# Swaps in an antibody Fv against a cysteine-rich CPXCG protein

The starting design was an antibody Fv that found no reliable modelled position on its target, a cysteine-rich CPXCG protein from Gammaproteobacteria.

Target sequence: MNEERLDTRPIHCPYCNMPFELLVDASQGSHETWEDCPYCCAPIQLRIIVSPYDGELEDVLVGRDDEVL

Starting design: VH: EVQLVQSGAEVKKPGASVKVSCKASGYTFELHAIHWVRQAPGQGLEWIGGIFPGNDISYYRRKFQGRVTMTADTSTSTVYMELSSLRSEDTAVYYCARLMVGEYYSPGALDYWGQGTLVTVSS VL: DVQVTQSPSSLSASVGDRVTITCRSSQSLPRRYGRYKLSWYLHKPGKAPQLLIYDASTRASGVPDRFSGSGSGTDFTLTISSLQPEDFATYYCLQAEGIKFTFGQGTKVEIK

The two are predicted to dock like this:
């Protein structure tokens, strides 16, 4: 159960607008990554924002691969 | 039961276009992309592109960009692939296949396939 | 662009043999949730391809236990532990990271 420490965050794919639960690893602190949509497979750009004060997930910014977050 | 049923074989001359259909049943059509893959005689499988019927987004392998168009008709649960400016090297069996949906991401796997459509381009 | 190369291109084997087919990616594939977007297919003349393995190591529904997948990064393997008469076919790997679907060139498994 290596995923027991991961947060989940509901998001919408910026391409097909389907909702899904994103698994987020807040232990890295704030970072940028991407994930493929489970429905349309399009690459979703992610910016993970973690509080430097308590290590809690604050926000997930979501965009297409051609957007600046 | 999931089924993908394709249109019948086609014989075309160089320079023509072909439109192959793929009728889906047994699942929610709008929730799975349909991809197209071909196999020319003596060759391996070659990915052409895919379409997500839910919003009509399509994506094509660069080599086919400009010659291929994929469309979907949700009222008939049918995807179409049209390939234009045909050449003899386009002779192949063309398959449609369904993209698998996962809980958090797509595995990128093609879990159900149509029976194939032979397209012959002869001069 | 990512290319994948299979080896061997062909092999001859007998029923009961252990068969191993390798798929090598030109770039290391990302590991996501312990998984890789690499799948394996069986293809016989006159039939549609059949999905065998997805996520590099997960057997698709209805696929016999003799089929297994493994690997990470750049090197992936399909193993058939005891070849059966219906397993003589061409096998393909597919990498699917970022909607850039690339098939290997195929491995033909023939009866000896």
């Amino acid at each position: 159960m290596n995923e027991e420490r991961l947060d989940t965050r509901p998001i919408h794919c910026p391409y097909c607008n389907m909702p899904f639960e994103l698994l987020v690893d807040a232990s890295q602190g704030s970072h940028e990554t991407w994930e493929d949509c489970p429905y349309c497979c399009a690459p979703i750009q992610l910016r993970i924002i973690v509080s430097p004060y308590d290590g809690e997930l604050e926000d997930v910014l979501v965009g297409r691969d051609d957007e600046v977050l | 039961e999931v089924q993908l049923v394709q249109s019948g074989a086609e014989v075309k001359k160089p320079g023509a276009s072909v439109k192959v259909s793929c009728k889906a049943s047994g699942y929610t059509f709008e929730l799975h992309a349909i991809h197209w893959v071909r196999q020319a005689p003596g060759q391996g499988l070659e990915w052409i592109g895919g379409i997500f019927p839910g919003n009509d987004i399509s994506y094509y392998r660069r080599k086919f960009q400009g010659r291929v168009t994929m469309t979907a008709d949700t009222s008939t649960s049918t995807v179409y692939m049209e390939l234009s400016s045909l050449r003899s090297e386009d002779t192949a069996v063309y398959y449609c296949a369904r993209l698998m949906v996962g809980e958090y991401y797509s595995p990128g796997a093609l879990d159900y396939w149509g029976q194939g459509t032979l397209v012959t381009v002869s001069s | 662009d990512v290319q994948v190369t299979q080896s061997p291109s062909s092999l001859s084997a007998s029923v009961g043999d252990r068969v191993t087919i390798t798929c090598r990616s030109s770039q290391s594939l990302p590991r996501r949730y312990g998984r890789y977007k690499l799948s394996w297919y069986l293809h016989k003349p006159g039939k549609a391809p059949q999905l065998l393995i997805y996520d590099a190591s997960t057997r698709a529904s209805g696929v016999p236990d003799r089929f297994s997948g493994s690997g990470s990064g750049t090197d992936f393997t399909l193993t058939i532990s005891s070849l059966q008469p219906e397993d003589f076919a061409t096998y393909y790997c597919l990498q699917a990271e970022g909607i850039k679907f690339t098939f290997g060139q195929g491995t033909k498994v023939e009866i000896k």

All structures and all shifts in binding were computed, and none was checked by experiment. Binder residues are marked VH or VL and numbered sequentially along each chain, without an antibody numbering scheme. Each trial was built on and compared with the incumbent, the best design so far.

## Trial 1: VL R31E + VL Y33F

Predicted binding was greatly improved, and the variant became the incumbent. The Fv now took a defined position, with VL F33 in CDR-L1 resting against target M1, L6 and L23, a nonpolar patch suited to a phenyl ring. VL E31 made no lasting contact. The ring offered the more visible explanation, although the charge reversal may also have affected the loop.

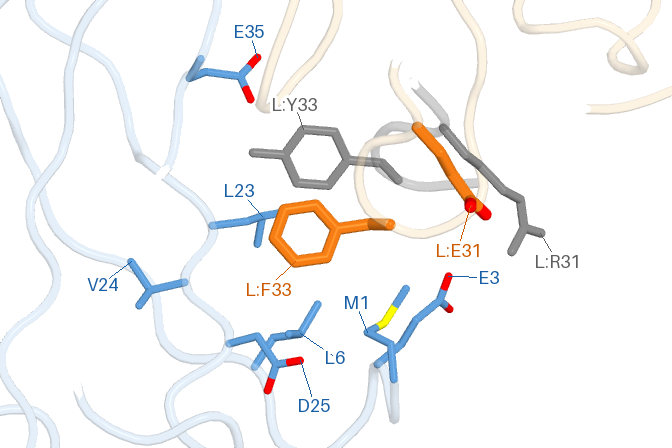
VL Y33F and VL R31E near target M1, L6, L23 and E35, with old side chains gray, new ones orange and target residues blue. Each close-up shows one of several predicted models, with close polar atoms joined by dashes; the text goes by what most predictions agree on, which may be fewer bonds.

## Trial 2: VH L99V + VL R32N

Computed binding went down sharply, and the pair was dropped. VL R32 had formed a salt bridge with target E35 and a hydrogen bond to the backbone of target L23, whereas VH L99 in CDR-H3 only grazed target P38, Y39 and C41. The variant could not be placed reliably, plausibly because the shorter, neutral asparagine cannot supply that salt bridge.

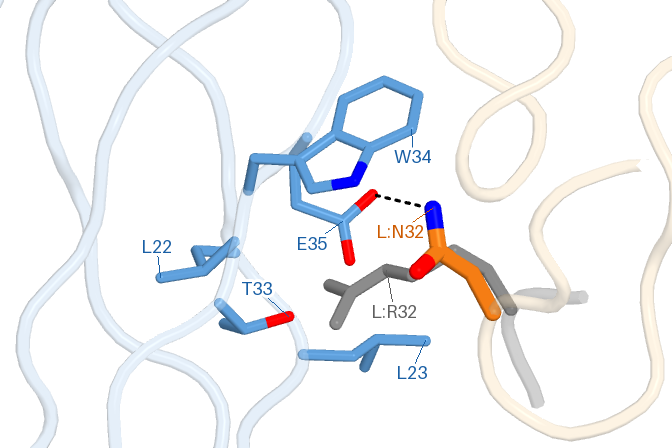
VL R32N beside target L23, W34 and E35.

## Trial 3: VH Y104M + VL R32Y + VL G34M

These swaps were predicted to be very harmful, and the incumbent stayed. They removed the charge of VL R32 and the VH Y104 ring that lay against target E21 and L23, while adding bulk at VL 34, near target M1. With no dependable model of the variant's complex, the damage could not be assigned.

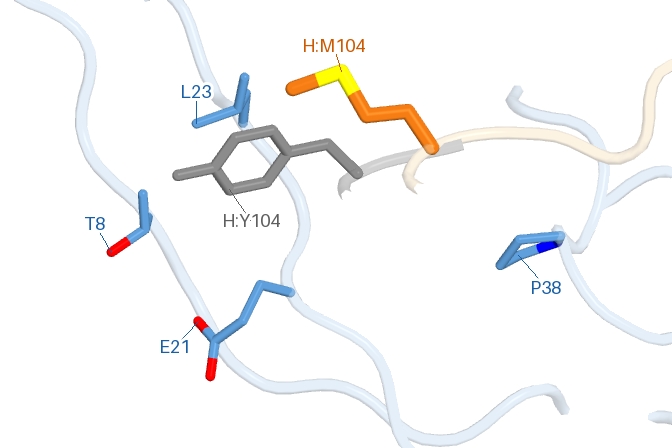
VH Y104M with target T8, E21, L23 and P38.

## Trial 4: VH L99G + VL G98R

Predicted affinity was lower, so neither swap was kept. In CDR-L3, VL R98 retained glycine's backbone hydrogen bond to target D36, leaned on target W34 and formed a salt bridge with target D65. VH Y105 and VH S106 also gained contacts. However, VH G99 had no steady partner, and VL F101 came off target C41. Losses around that cysteine may have outweighed the gains.

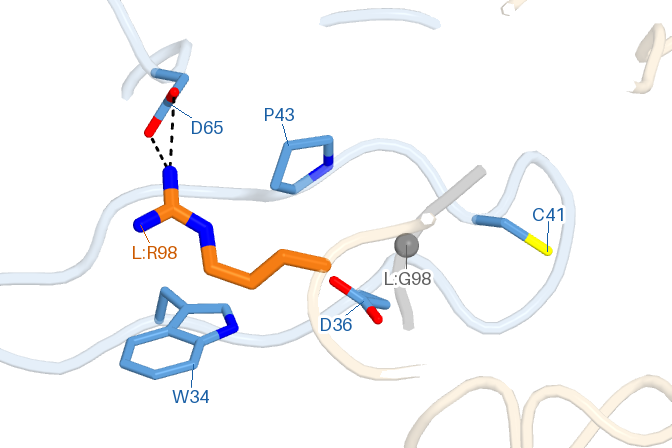
VL G98R near target W34, D36 and D65.

## Trial 5: VH L99H + VL E97R + VL K100S

Computed binding went up, and all three swaps were carried forward. VH H99 settled against target C41, which leucine had only brushed. VL R97 stayed at the fringe of target D36, and VL S100, like the lysine before it, had no stable contact. Meanwhile VL P30 and VL R32 engaged target W34. A closer fit at either target residue could explain the gain.

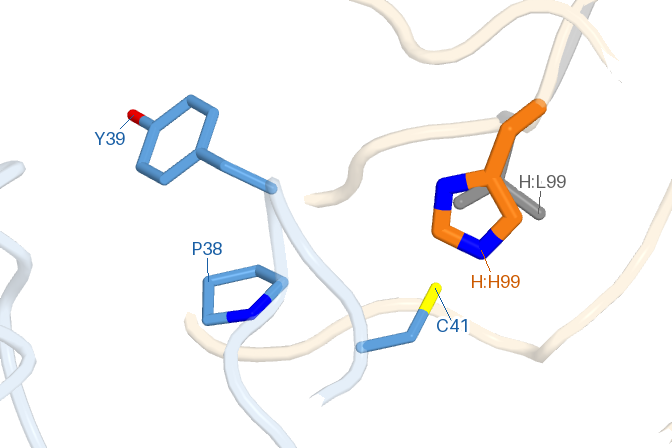
VH L99H beside target P38, Y39 and C41.

## Trial 6: VH Y59W + VL F33Y

The pair was predicted to be strongly deleterious and was discarded. VH W59 in CDR-H2 met target C41 as tyrosine had. VL Y33 kept the ring's packing, reached target M1 and hydrogen-bonded to the backbone of target L23 and D25. Elsewhere, VL R32 lost its packing against target W34, and VL G98 its bond to target D36. Accommodating the hydroxyl may have shifted the VL loops, though the bulkier tryptophan could also have been responsible.

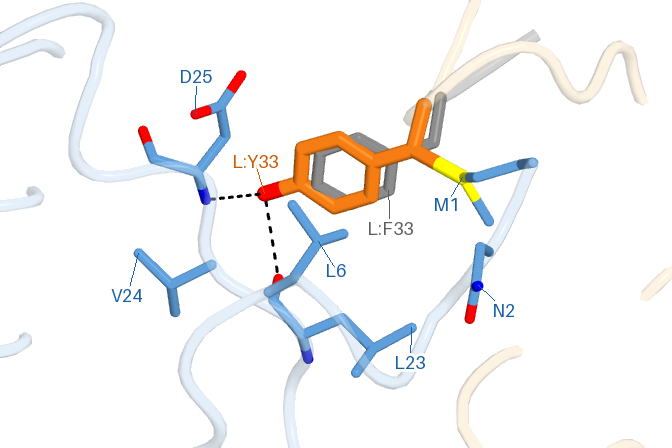
VL F33Y among target M1, L6, L23, V24 and D25.

## Trial 7: VH E103H + VL P30L + VL E31F

Predicted binding was reduced, leaving the incumbent in place. VL F31 spread over target W34, E35 and D36, but VL L30 gave up proline's contact with target W34, and VH H103 lost a faint contact with target E21. The salt bridge from VL K37 to target E35 also went, as did the bond from VL R32 to the target W34 backbone. The new ring's packing seemingly came at its neighbours' expense.

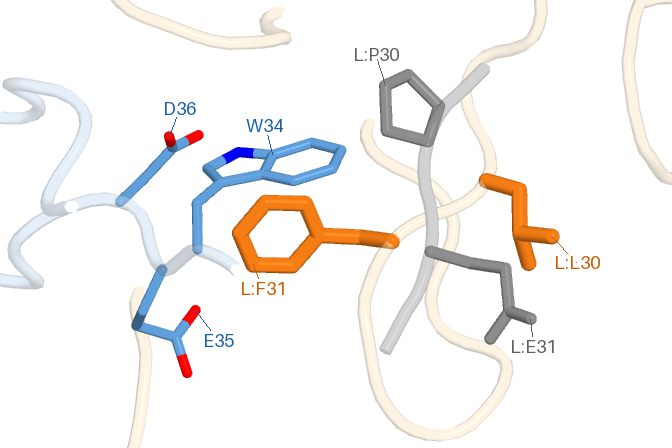
VL E31F and VL P30L with target W34, E35 and D36.

## Trial 8: VH Y59R + VH Y105L

Predicted affinity was much lower, and the swaps were set aside. VH Y59 had covered target C41, while arginine found no steady partner. VH L105 remained peripheral, like the tyrosine it replaced, and VL R32 let go of target W34. A flexible, charged side chain was probably a poor substitute for a ring against cysteine.

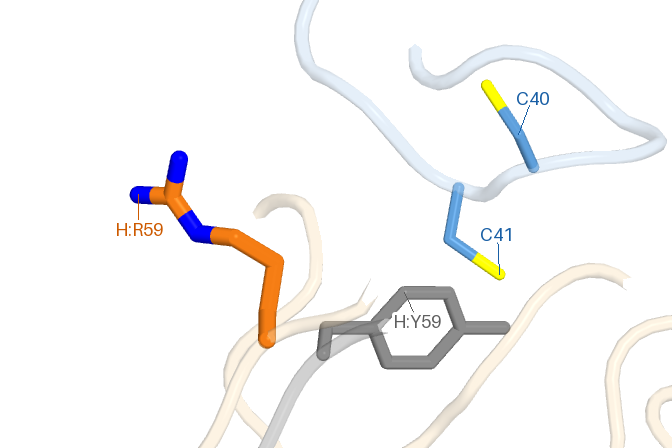
VH Y59R near target C40 and C41.

## Trial 9: VH Y105H + VL I99T

This pair was predicted to be beneficial and gave the new incumbent. VH H105 skimmed target E35 and P38 just as tyrosine had, and VL T99 kept isoleucine's packing against target C41 and A42. Both side chains became smaller and more polar, but the contacts did not explain the improvement.

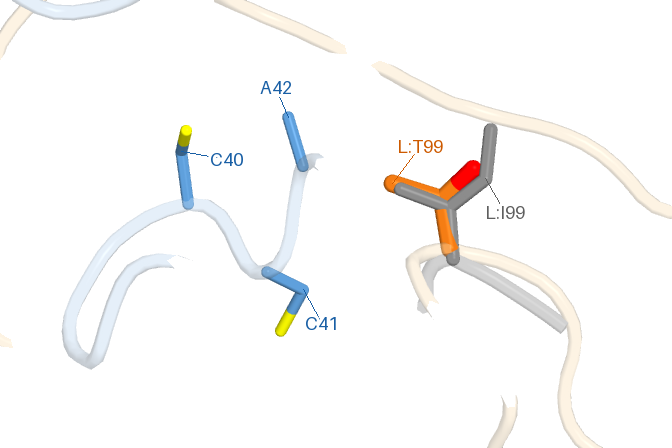
VL I99T beside target C40, C41 and A42.

## Trial 10: VH N55F + VL R32Y + VL F33D

Computed binding fell steeply, and the incumbent stood. No convincing bound arrangement remained. VH N55 had touched target C16, VL R32 had paired with target E35, and VL F33 had covered target M1, L6, L23, V24 and D25. Losing the salt bridge while putting a carboxylate on a largely nonpolar patch, beside another aspartate, was a likely cause.

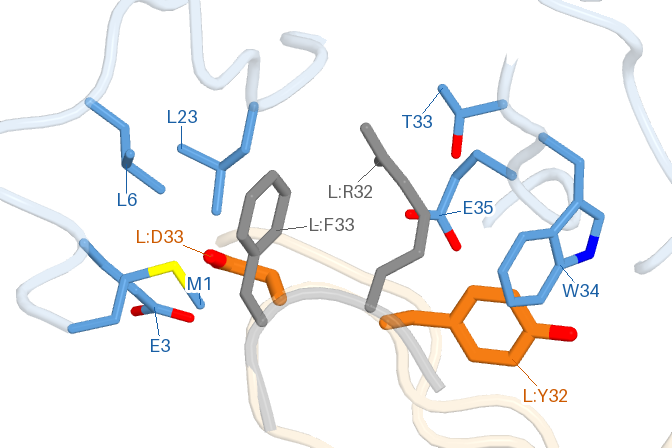
VL R32Y and VL F33D, laid onto the incumbent's pose, near target M1, L6, L23, W34 and E35.

## Trial 11: VH A33S + VH I57L + VH L110F

Predicted binding was essentially unchanged, and the swaps were not adopted. VH L57 held target C40 but lost isoleucine's contacts with target Y15 and C16. VH S33 stayed marginal, and neither residue at VH 110 engaged the target steadily. Other contacts were reshuffled, and gains such as VH L31 meeting target M18 may have offset the losses.

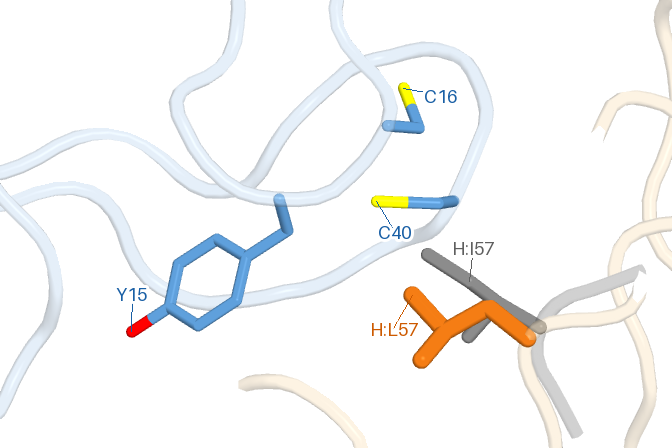
VH I57L with target Y15, C16 and C40.

## Trial 12: VH H99V + VL R32N + VL R97K

Predicted binding was greatly reduced, so nothing was carried forward. VL N32 made hydrogen bonds with target L23, T33, W34 and E35, but the salt bridge was gone. VH V99 scarcely reached target C41, which also lost its packing with VH Y59. VL K97 remained at the edge of target D36. Neutral hydrogen bonds may not replace a charge pair, but valine at VH 99 accompanied this asparagine in trial 2 as well, so their effects could not be separated.

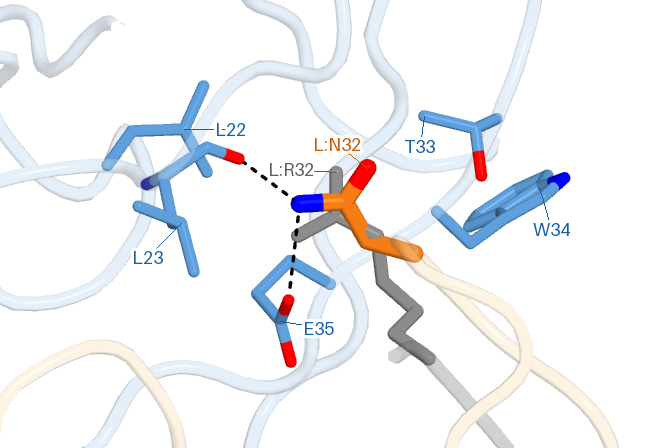
VL R32N beside target L23, T33, W34 and E35.

## Trial 13: VH A33G + VH G102E + VL P30V

The combination was predicted to be highly deleterious and was rejected. VL V30 only grazed target W34, where proline had sat closely. VH G33 and VH E102 lost light contacts with target Y39 and P38, respectively, and VH F52 traded target C16 and M18 for C41. Each swap added or removed a glycine or proline, so altered loop shapes were a reasonable suspicion.

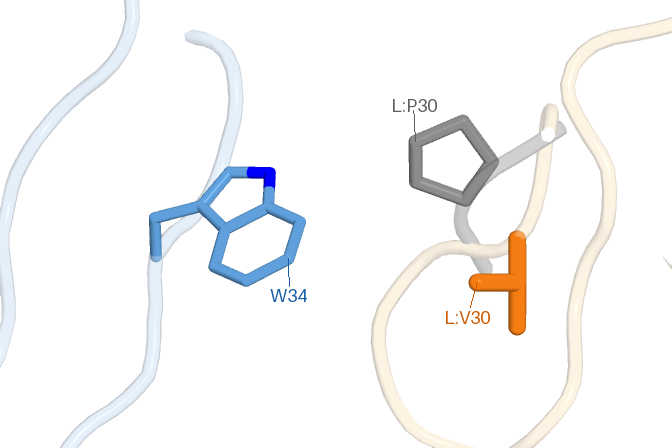
VL P30V next to target W34.

## Trial 14: VL F33Y + VL T99S

Predicted affinity was far lower, and the incumbent was retained. VL Y33 gained a hydrogen bond to the target D25 backbone but left target M1. VL S99 gained a backbone-to-backbone bond with target C41 but left target A42. Both exchanged packing for polar contact. Alongside trials 1 and 6, this suggested that a hydroxyl at VL 33 was unwelcome, perhaps because it must shed water to enter the patch.

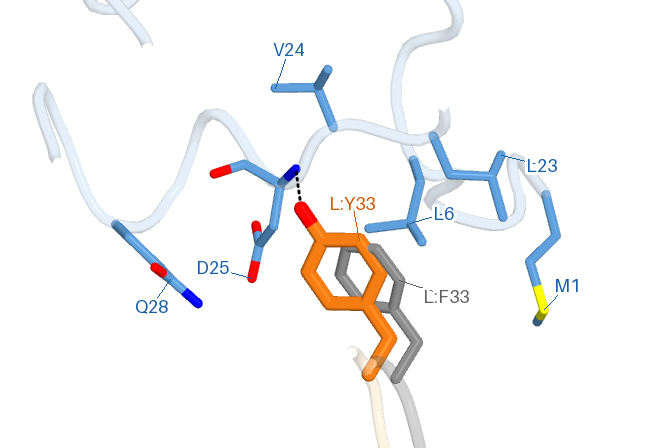
VL F33Y with target M1, L6, L23, D25 and Q28.

## Trial 15: VH F52S + VH S106T + VL F33I

Computed binding went down, and the variant was not kept. VL I33 reached only target M1 and L23. VH F52 had spanned target C16, M18, Y39 and C40, whereas serine packed against target C40 alone and bonded to the target Y39 backbone. VH T106 added a bond to the target D36 backbone, but VL R32 slipped off target W34. The new hydrogen bonds apparently did not repay the loss of two broad rings.

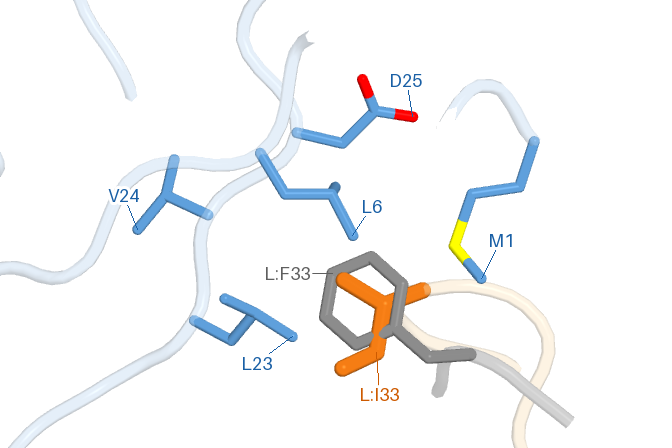
VL F33I among target M1, L6, L23, V24 and D25.

## The final design

The best design was that of trial 9, carrying VH L99H + VH Y105H + VL R31E + VL Y33F + VL E97R + VL I99T + VL K100S. Its predicted binding was greatly improved over the start, and its interface was modelled with moderate confidence.

Final design: VH: EVQLVQSGAEVKKPGASVKVSCKASGYTFELHAIHWVRQAPGQGLEWIGGIFPGNDISYYRRKFQGRVTMTADTSTSTVYMELSSLRSEDTAVYYCARHMVGEYHSPGALDYWGQGTLVTVSS VL: DVQVTQSPSSLSASVGDRVTITCRSSQSLPERFGRYKLSWYLHKPGKAPQLLIYDASTRASGVPDRFSGSGSGTDFTLTISSLQPEDFATYYCLQARGTSFTFGQGTKVEIK

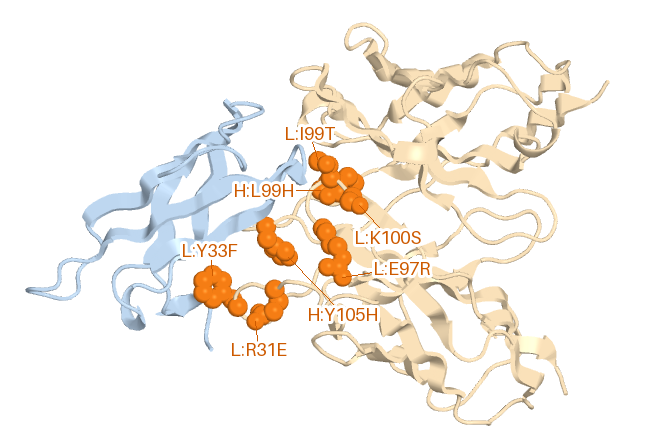
The whole final complex, with the target pale blue, the binder pale orange and side chains that differ from the start as orange spheres.

## What this target wants from a binder

No swap was tested alone, so these preferences are inferences. In CDR-L1, the predictions favored phenylalanine at VL 33 on the patch around target L6 and L23, arginine at VL 32 to pair with target E35 and bond to nearby backbone, and proline at VL 30 against target W34. VL R35 added a salt bridge to target E3.

Around target C41, they favored the rings of VH Y59, VH H99 and VL F101, together with threonine at VL 99. Aromatic side chains also seemed suited to VH 52, across target C16, M18, Y39 and C40, and to VH 104, against target T8, E21 and L23.

The predictions argued against removing the charge at VL 32, putting tyrosine, aspartate or isoleucine at VL 33, shrinking VH 99, or placing arginine at VH 59. Variants that gained hydrogen bonds while giving up established packing generally had lower predicted affinity.